Designing a minibinder against a long-chain-fatty-acid--CoA ligase

The binding site on this long-chain-fatty-acid--CoA ligase from Microbacteriaceae poses a mixed chemical problem. Positively charged arginines lie close to nonpolar side chains and exposed backbone, so a binder must accommodate charge, oily surface and hydrogen-bonding groups within a small area.

Target sequence: MILRAGTNVHPTEIERVLEAHPAVRGAVAFGVPDVDLGQRIEAVVDATGSDVTEERLLAWIASRLDASRRPAAVHVVASPVRDDAGKTSRRAYARRYADPGDQRG

Starting binder, 74 residues: SEAERRERERARREARRYFEEYVDEFLRENGRRITLEDLEDFVEEVYDHYFGILSLEDIDLLEEEVKRLYEAAQ

The two are predicted to dock like this:
């Protein structure tokens, strides 16, 4: 069964906009916990071979996506974010970038 | 906000129903056992579908419940 009932932005919309940037080799969007027990959208970007900054990528996004769809942070890395088959786990990145002290016990 | 909480609660109930339907339909139509990898792949699809609505914690709790049911049915 294919799920079509969602009312929010799909992460591929964010990823596609980031991947349109010439310095970006791959992008993964994910949600992380917020200190108010909510969540916020962030992304990780493979920018291998480029000095592009988070600030430049956020400006790129701001000209191309509505404010409600924009990631709050873009983590710039110099390594692949998808495997050779193009597969990734957004939940794995969400766990990796979650604040260590935000878990409720 | 209260509206956001009601939306999350509705999404949780809907997501649980989708998992139950997935397991039933998969077993009936494919005739093979669902692997844990199959379940994890479907959980990733649910995470993507409810992106911005359900939190990572919501999805992890759902996955844990479904995996318990799967293991109990073995």
């Amino acid at each position: 069964m294919i799920l079509r009932a969602g009312t929010n932005v799909h992460p591929t919309e964010i990823e596609r906009v980031l991947e349109a940037h010439p310095a970006v080799r791959g992008a993964v969007a994910f949600g992380v916990p917020d200190v108010d027990l909510g969540q916020r959208i962030e992304a990780v970007v493979d920018a291998t071979g480029s000095d592009v900054t988070e600030e430049r990528l956020l400006a790129w996004i701001a000209s191309r996506l509505d404010a409600s769809r924009r990631p709050a942070a873009v983590h710039v890395v110099a390594s692949p974010v998808r495997d050779d088959a193009g597969k990734t786990s957004r939940r794995a990145y969400a766990r990796r970038y979650a604040d260590p002290g935000d878990q409720r016990g | 906000s209260e509206a956001e909480r009601r939306e999350r609660e509705r999404a949780r109930r809907e997501a649980r129903r989708y998992f139950e339907e997935y397991v039933d339909e998969f077993l009936r139509e494919n005739g093979r056992r669902i692997t844990l990898e199959d379940l994890e792949d479907f959980v990733e699809e649910v995470y993507d579908h409810y992106f911005g609505i359900l939190s990572l914690e919501d999805i992890d709790l759902l996955e844990e419940e479904v995996k318990r049911l799967y293991e109990a049915a073995q």

The binder has three helices, with a loop between the second and third that meets the target. Each candidate carries one or more substitutions and is compared with the current lead, initially the starting binder. All structures and effects described here are computed from models of the interface, and none is measured.

Problem: Would the V23A, Y47F candidate be preferred over the current lead for engaging the target?

Solution: No, predicted binding is about equal, and the lead stays. In binder helix 2, Tyr47 lies against target Arg90 and Arg91 and hydrogen-bonds to the Gly31 backbone. Phe47 gives up that bond, keeps both arginines and adds Ala94, possibly an even trade. Position 23, in helix 1, makes no lasting contact either way.

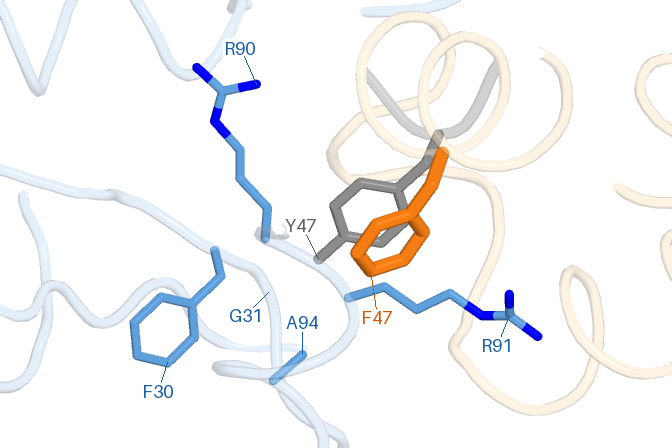
Y47F near target Gly31, Arg90, Arg91 and Ala94, with the old side chain gray, the new one orange and target residues blue. Here and below, any dashes link polar atoms that lie close in one sampled model; only those that persist from model to model count as bonds in the text.

Problem: Does E21L weaken binding to the target?

Solution: No, predicted binding is essentially unchanged, so the lead stays. Neither glutamate nor leucine at this helix 1 position holds a contact with the target, which probably explains the indifference.

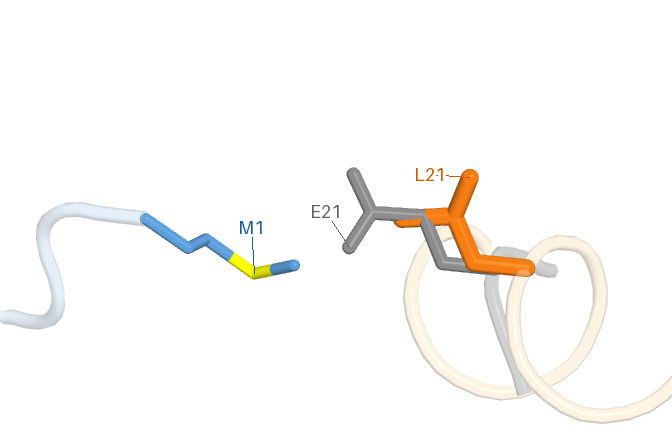
E21L with target Met1.

Problem: How does G52M alter the way the binder recognises the target?

Solution: Predicted recognition improves greatly, and this candidate becomes the current lead. Gly52, in the binder's loop, only grazes target Gln39. Methionine supplies a flexible, nonpolar side chain that rests against Gln39 and Ile41. Covering this surface apparently outweighs the loss of a backbone hydrogen bond from binder Leu54 to Gln39.

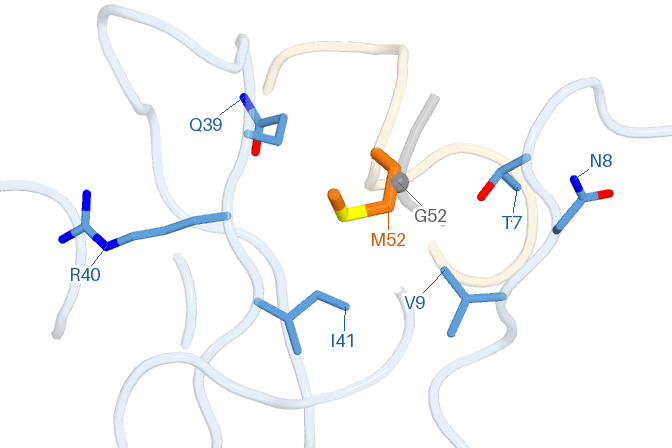
G52M with target Gln39, Arg40 and Ile41.

Problem: Would the Y18V, F51Q, S55N candidate be preferred over the current lead?

Solution: No, it is predicted to bind far worse, and no reliable binding arrangement emerges. In the lead, Phe51 of the loop covers target Val9, Pro11, Phe30, Gly31 and Ile41, while Tyr18 of helix 1 touches Leu3 and bonds to the Arg4 backbone. Ser55 only brushes Gln39. Losing either aromatic ring could be costly, but the effects cannot be separated.

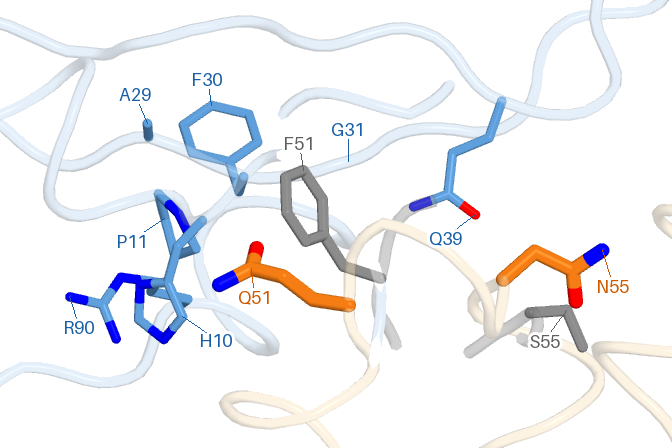
F51Q and S55N with target Pro11, Phe30, Gly31 and Gln39.

Problem: Does V46N weaken binding?

Solution: Yes, predicted binding is far weaker, with no dependable placement on the target. Val46 in helix 2 scarcely reaches target Leu3, so its contacts do not explain this. Perhaps polar asparagine, a poor helix former, disturbs the binder's own packing.

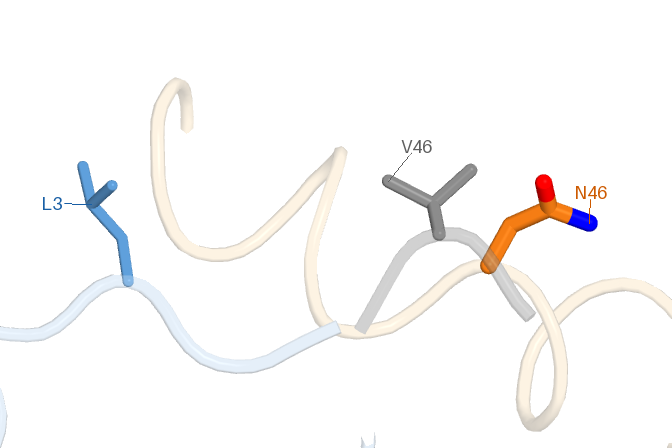
V46N with target Leu3.

Problem: How do F42R and F51S alter recognition?

Solution: Predicted recognition worsens greatly, and the model cannot settle on a complex. In the lead, Phe42 of helix 2 lies against target Met1, and Phe51 covers the patch around Val9 and Ile41. A charged arginine and a small, polar serine seem poor replacements on these oily surfaces, though either could be responsible.

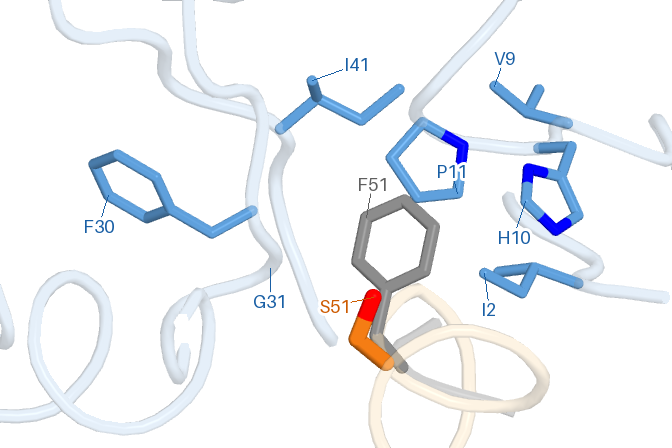
F51S with target Val9, Pro11, Phe30 and Ile41.

Problem: Would the V43A, Y47F candidate be preferred over the current lead?

Solution: Yes, it is predicted to bind better and becomes the current lead. Phe47 again trades the bond to target Gly31 for contact with Ala94, while position 43 only skims Arg91 as valine or alanine. Binder His49 gains a hydrogen bond to the target's Arg4 backbone. Y47F brought no gain alongside V23A, so the benefit may depend on Ala43 or on the Met52 now present.

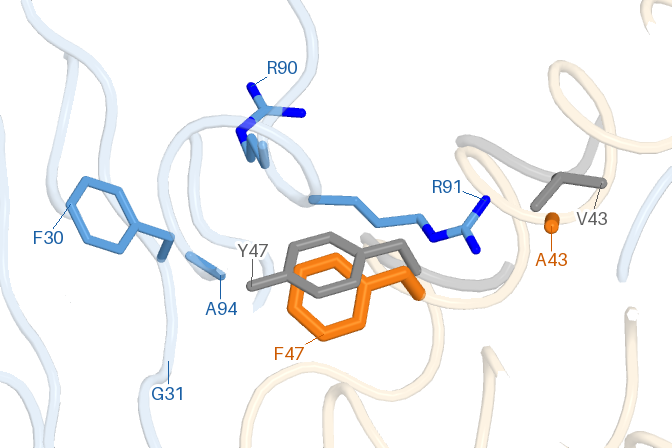
Y47F and V43A with target Gly31, Arg90, Arg91 and Ala94.

Problem: Do E25I, D48W and D60Y weaken binding?

Solution: Yes, predicted binding is far weaker, with no trustworthy docking. In the lead, Asp48 of helix 2 forms a salt bridge with target Arg90, and Asp60 of helix 3 pairs with Arg91 and Arg95. Bulky, neutral rings cannot replace those charges, a likely cause of the decline. Glu25 has only a glancing contact with target Met1.

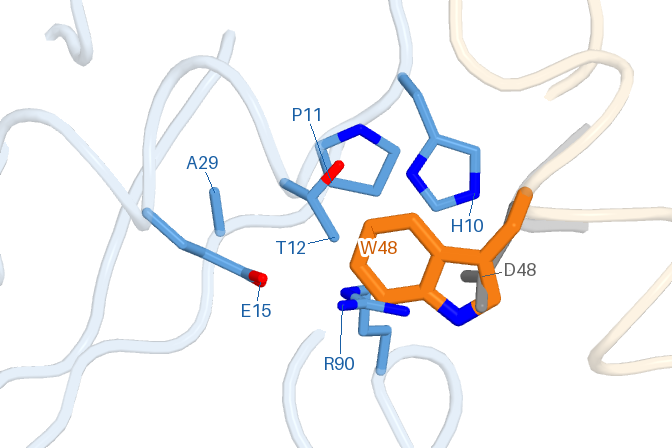
D48W laid onto the earlier design's pose, with target His10, Pro11 and Arg90.

Problem: How do E45Q and Y50N alter recognition?

Solution: Predicted recognition worsens greatly. Both helix 2 positions are marginal: Gln45 loses the glutamate's faint touch on target Met1 and Leu3, and position 50 grazes Asn8 before and after. The damage may be indirect, since binder Tyr22 and Phe42 leave Met1, and His49 loses its bond to Arg4.

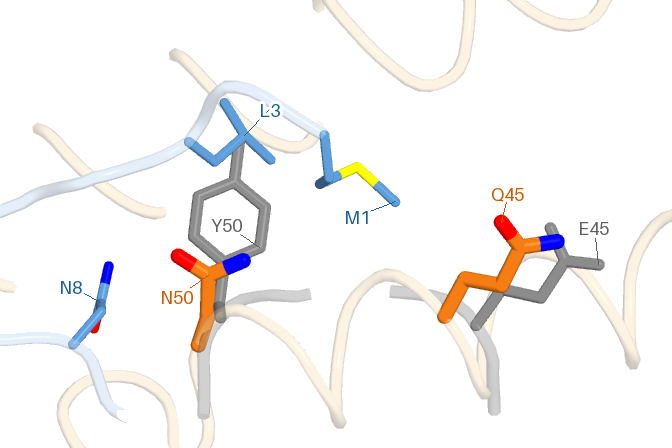
Y50N and E45Q with target Met1, Leu3 and Asn8.

Problem: Would the E2R, E40D, E44D candidate be preferred over the current lead?

Solution: Yes, it is predicted to bind better and becomes the current lead. In helix 2, Glu40 hardly reaches target Arg91, whereas Asp40 makes a salt bridge and a backbone hydrogen bond with it. Asp44 keeps the glutamate's bond to Ser89 and exchanges bonds to the target backbone for a salt bridge with Arg91. Position 2 stays off the interface. The shorter acids may place their charges better, though no substitution is tested alone.

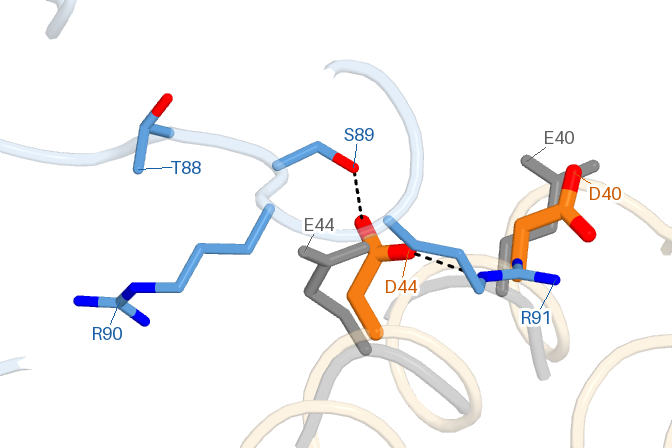
E44D and E40D with target Ser89, Arg90 and Arg91.

Problem: Do Y18F, F47Y and D58E weaken binding?

Solution: Yes, predicted binding is far weaker. Phe18 keeps target Leu3 and adds Ala5, but loses Met1 and, lacking a hydroxyl, the bond to the Arg4 backbone. Tyr47 regains its bond to Gly31, and position 58 makes no contact. Binder Asp40 also loses its salt bridge with Arg91. The restored hydrogen bond evidently cannot offset the combined losses.

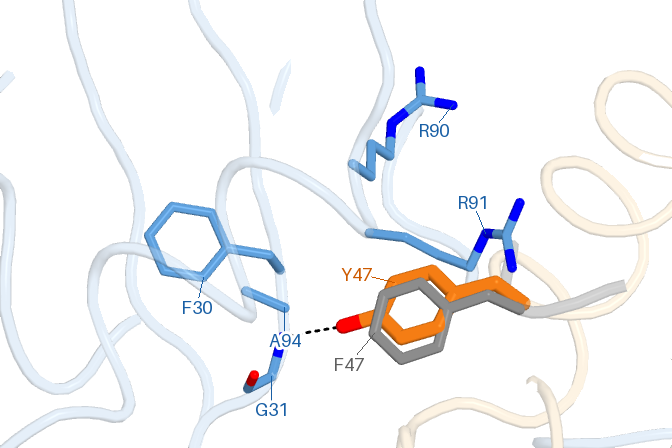
F47Y with target Gly31, Arg90, Arg91 and Ala94.

Problem: How do D41E and L54T alter recognition?

Solution: Predicted recognition worsens greatly. The longer Glu41 in helix 2 forms a salt bridge with target Lys87, which aspartate only brushes, while loop position 54 stays marginal to Gln39. However, the binder shifts: Tyr18 and Phe42 leave target Met1, and Tyr18 loses its bond to Arg4. A new salt bridge can evidently accompany a poorer overall fit.

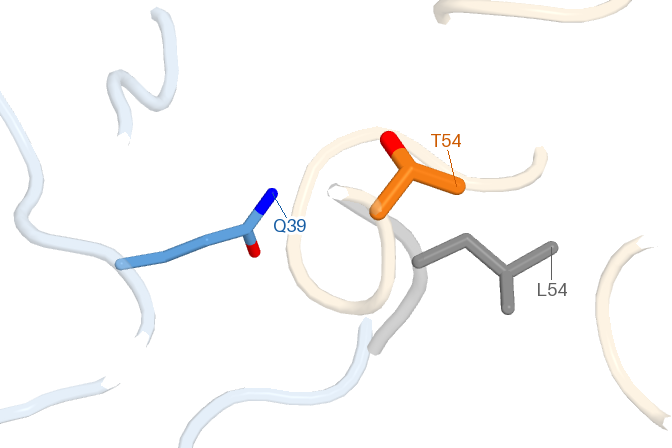
L54T with target Gln39.

Problem: Would the F51Y candidate be preferred over the current lead?

Solution: No, the lead is predicted to bind far better. Tyr51 hydrogen-bonds to the target's Val9 backbone, keeps Pro11 and Phe30 and adds Gly31, but loses phenylalanine's packing with Val9, His10, Ile14 and Ile41. A single hydroxyl makes the difference, suggesting that this largely nonpolar pocket needs a closely fitting, plain ring.

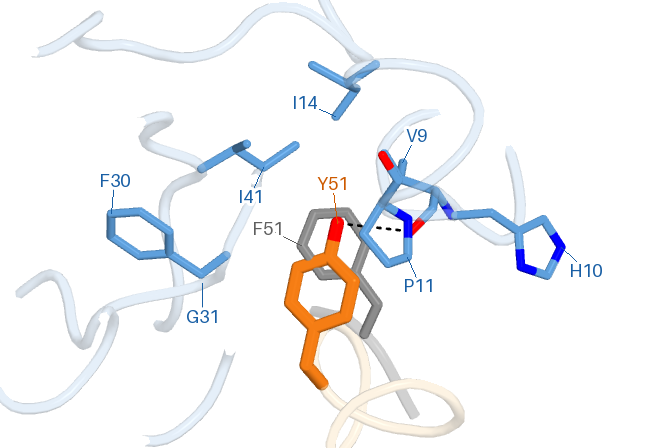
F51Y with target Val9, Pro11, Ile14, Phe30 and Ile41.

Problem: Do F47Y and D48Y weaken binding?

Solution: Yes, predicted binding is far weaker. Tyr47 bonds to target Gly31 but leaves Ala94. Tyr48 spreads over His10, Pro11 and Thr12 and hydrogen-bonds to Thr12, yet forfeits the salt bridge with Arg90. As with the earlier tryptophan, charge may matter more here than bulk, although neither change at position 48 is isolated.

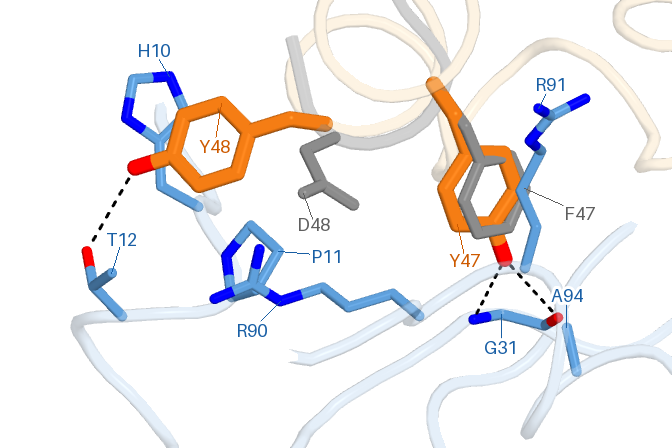
F47Y and D48Y with target Pro11, Thr12, Gly31 and Arg90.

Problem: How do E14R, F47Y and M52G alter recognition?

Solution: Predicted recognition worsens greatly. Arg14 in binder helix 1 loses the glutamate's salt bridge with target Arg4. Gly52 makes a backbone hydrogen bond with target Gly6 but abandons Gln39, Arg40 and Ile41, while Tyr47 again bonds to Gly31. The result fits the earlier benefit of Met52, though the other changes may contribute.

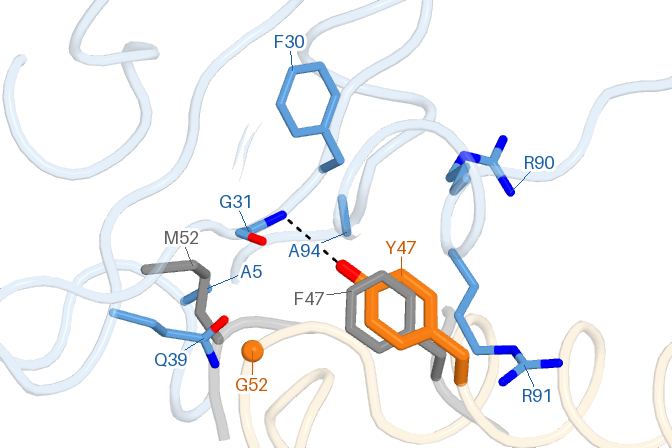
F47Y and M52G with target Gly31, Gln39, Arg90 and Arg91.

Problem: Would the Y22K, F42L, F51W candidate be preferred over the current lead?

Solution: No, the lead is predicted to bind far better. Trp51 keeps most of the pocket contacts and adds hydrogen bonds to target Val9 and Gln39, but the binder shifts. Lys22 and Leu42 lose the hold their aromatic predecessors have on target Met1, and Leu42 and Tyr18 both leave Leu3. The larger ring, the loss of this aromatic cluster, or both may be responsible.

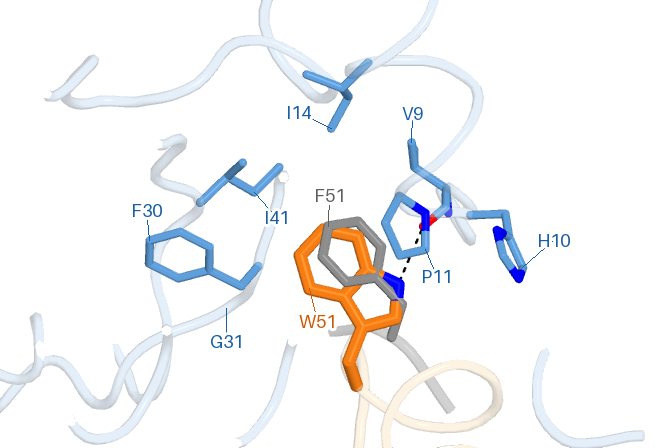
F51W with target Val9, Pro11, Ile14, Phe30 and Ile41.

Problem: Does H49Y weaken binding?

Solution: No, predicted binding is about the same, and the lead stays. Both rings at this helix 2 position rest against target Leu3 and Arg4. Tyrosine loses histidine's bond to the Arg4 backbone but reaches Ala5, which may compensate.

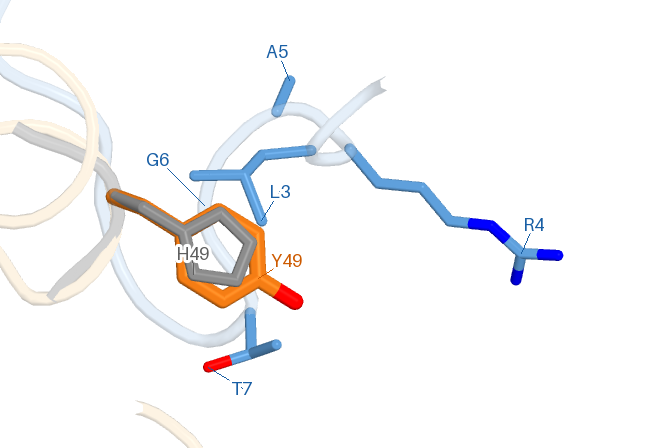
H49Y with target Leu3, Arg4 and Ala5.

Problem: How do A43V and F47L alter recognition?

Solution: Predicted recognition worsens, and the lead stays. Val43 makes firmer contact with target Arg91, but Leu47 touches only Arg90 and Arg91, missing Ala94. Binder Asp44 also loses its bond to Ser89. A flat ring beside a small residue may suit these arginines better than two branched side chains.

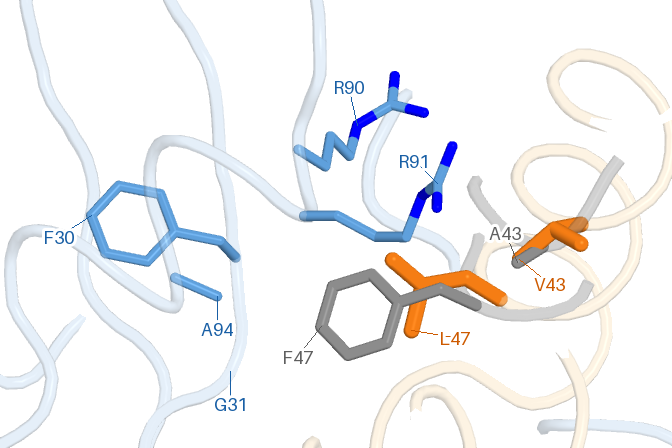
F47L and A43V with target Arg90, Arg91 and Ala94.

The best design carries E2R, E40D, V43A, E44D, Y47F and G52M. It has a confidently modelled interface and is predicted to bind far better than the starting binder.

Final binder: SRAERRERERARREARRYFEEYVDEFLRENGRRITLEDLDDFADEVFDHYFMILSLEDIDLLEEEVKRLYEAAQ

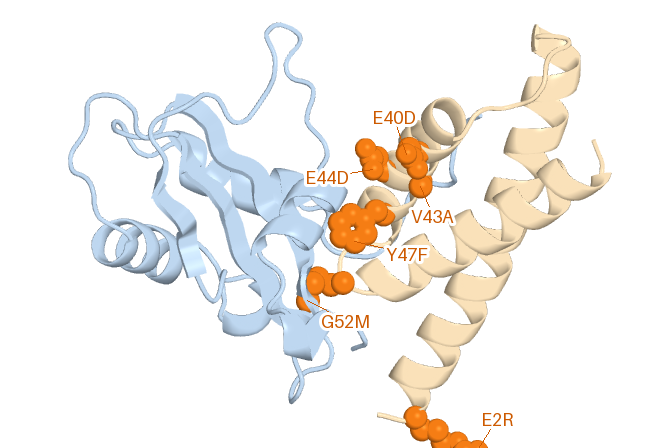
The final complex, with the target pale blue, the binder pale orange and side chains that differ from the start as orange spheres.

The predictions favor a nonpolar anchor in the binder's loop: Phe51 in the pocket formed by target Val9, Pro11, Ile14, Phe30 and Ile41, with Met52 covering Gln39 through Ile41. Single substitutions support both choices.

Around target Arg90, Arg91 and Arg95, they favor acidic binder residues, namely Asp40, Asp44, Asp48, Asp60 and Glu63, together with Phe47 beside a small Ala43. Near target Met1, Leu3 and Arg4, they favor keeping binder Tyr18, Tyr22, Phe42 and Glu14, with histidine or tyrosine at 49. Most of these preferences rest on grouped substitutions or modelled contacts and are less certain.

The predictions argue against a hydroxyl on the ring at 51, asparagine in place of Val46, and aromatic replacements for the arginine-facing acids. An added hydrogen bond or salt bridge is no guarantee of better predicted binding when established contacts are lost elsewhere.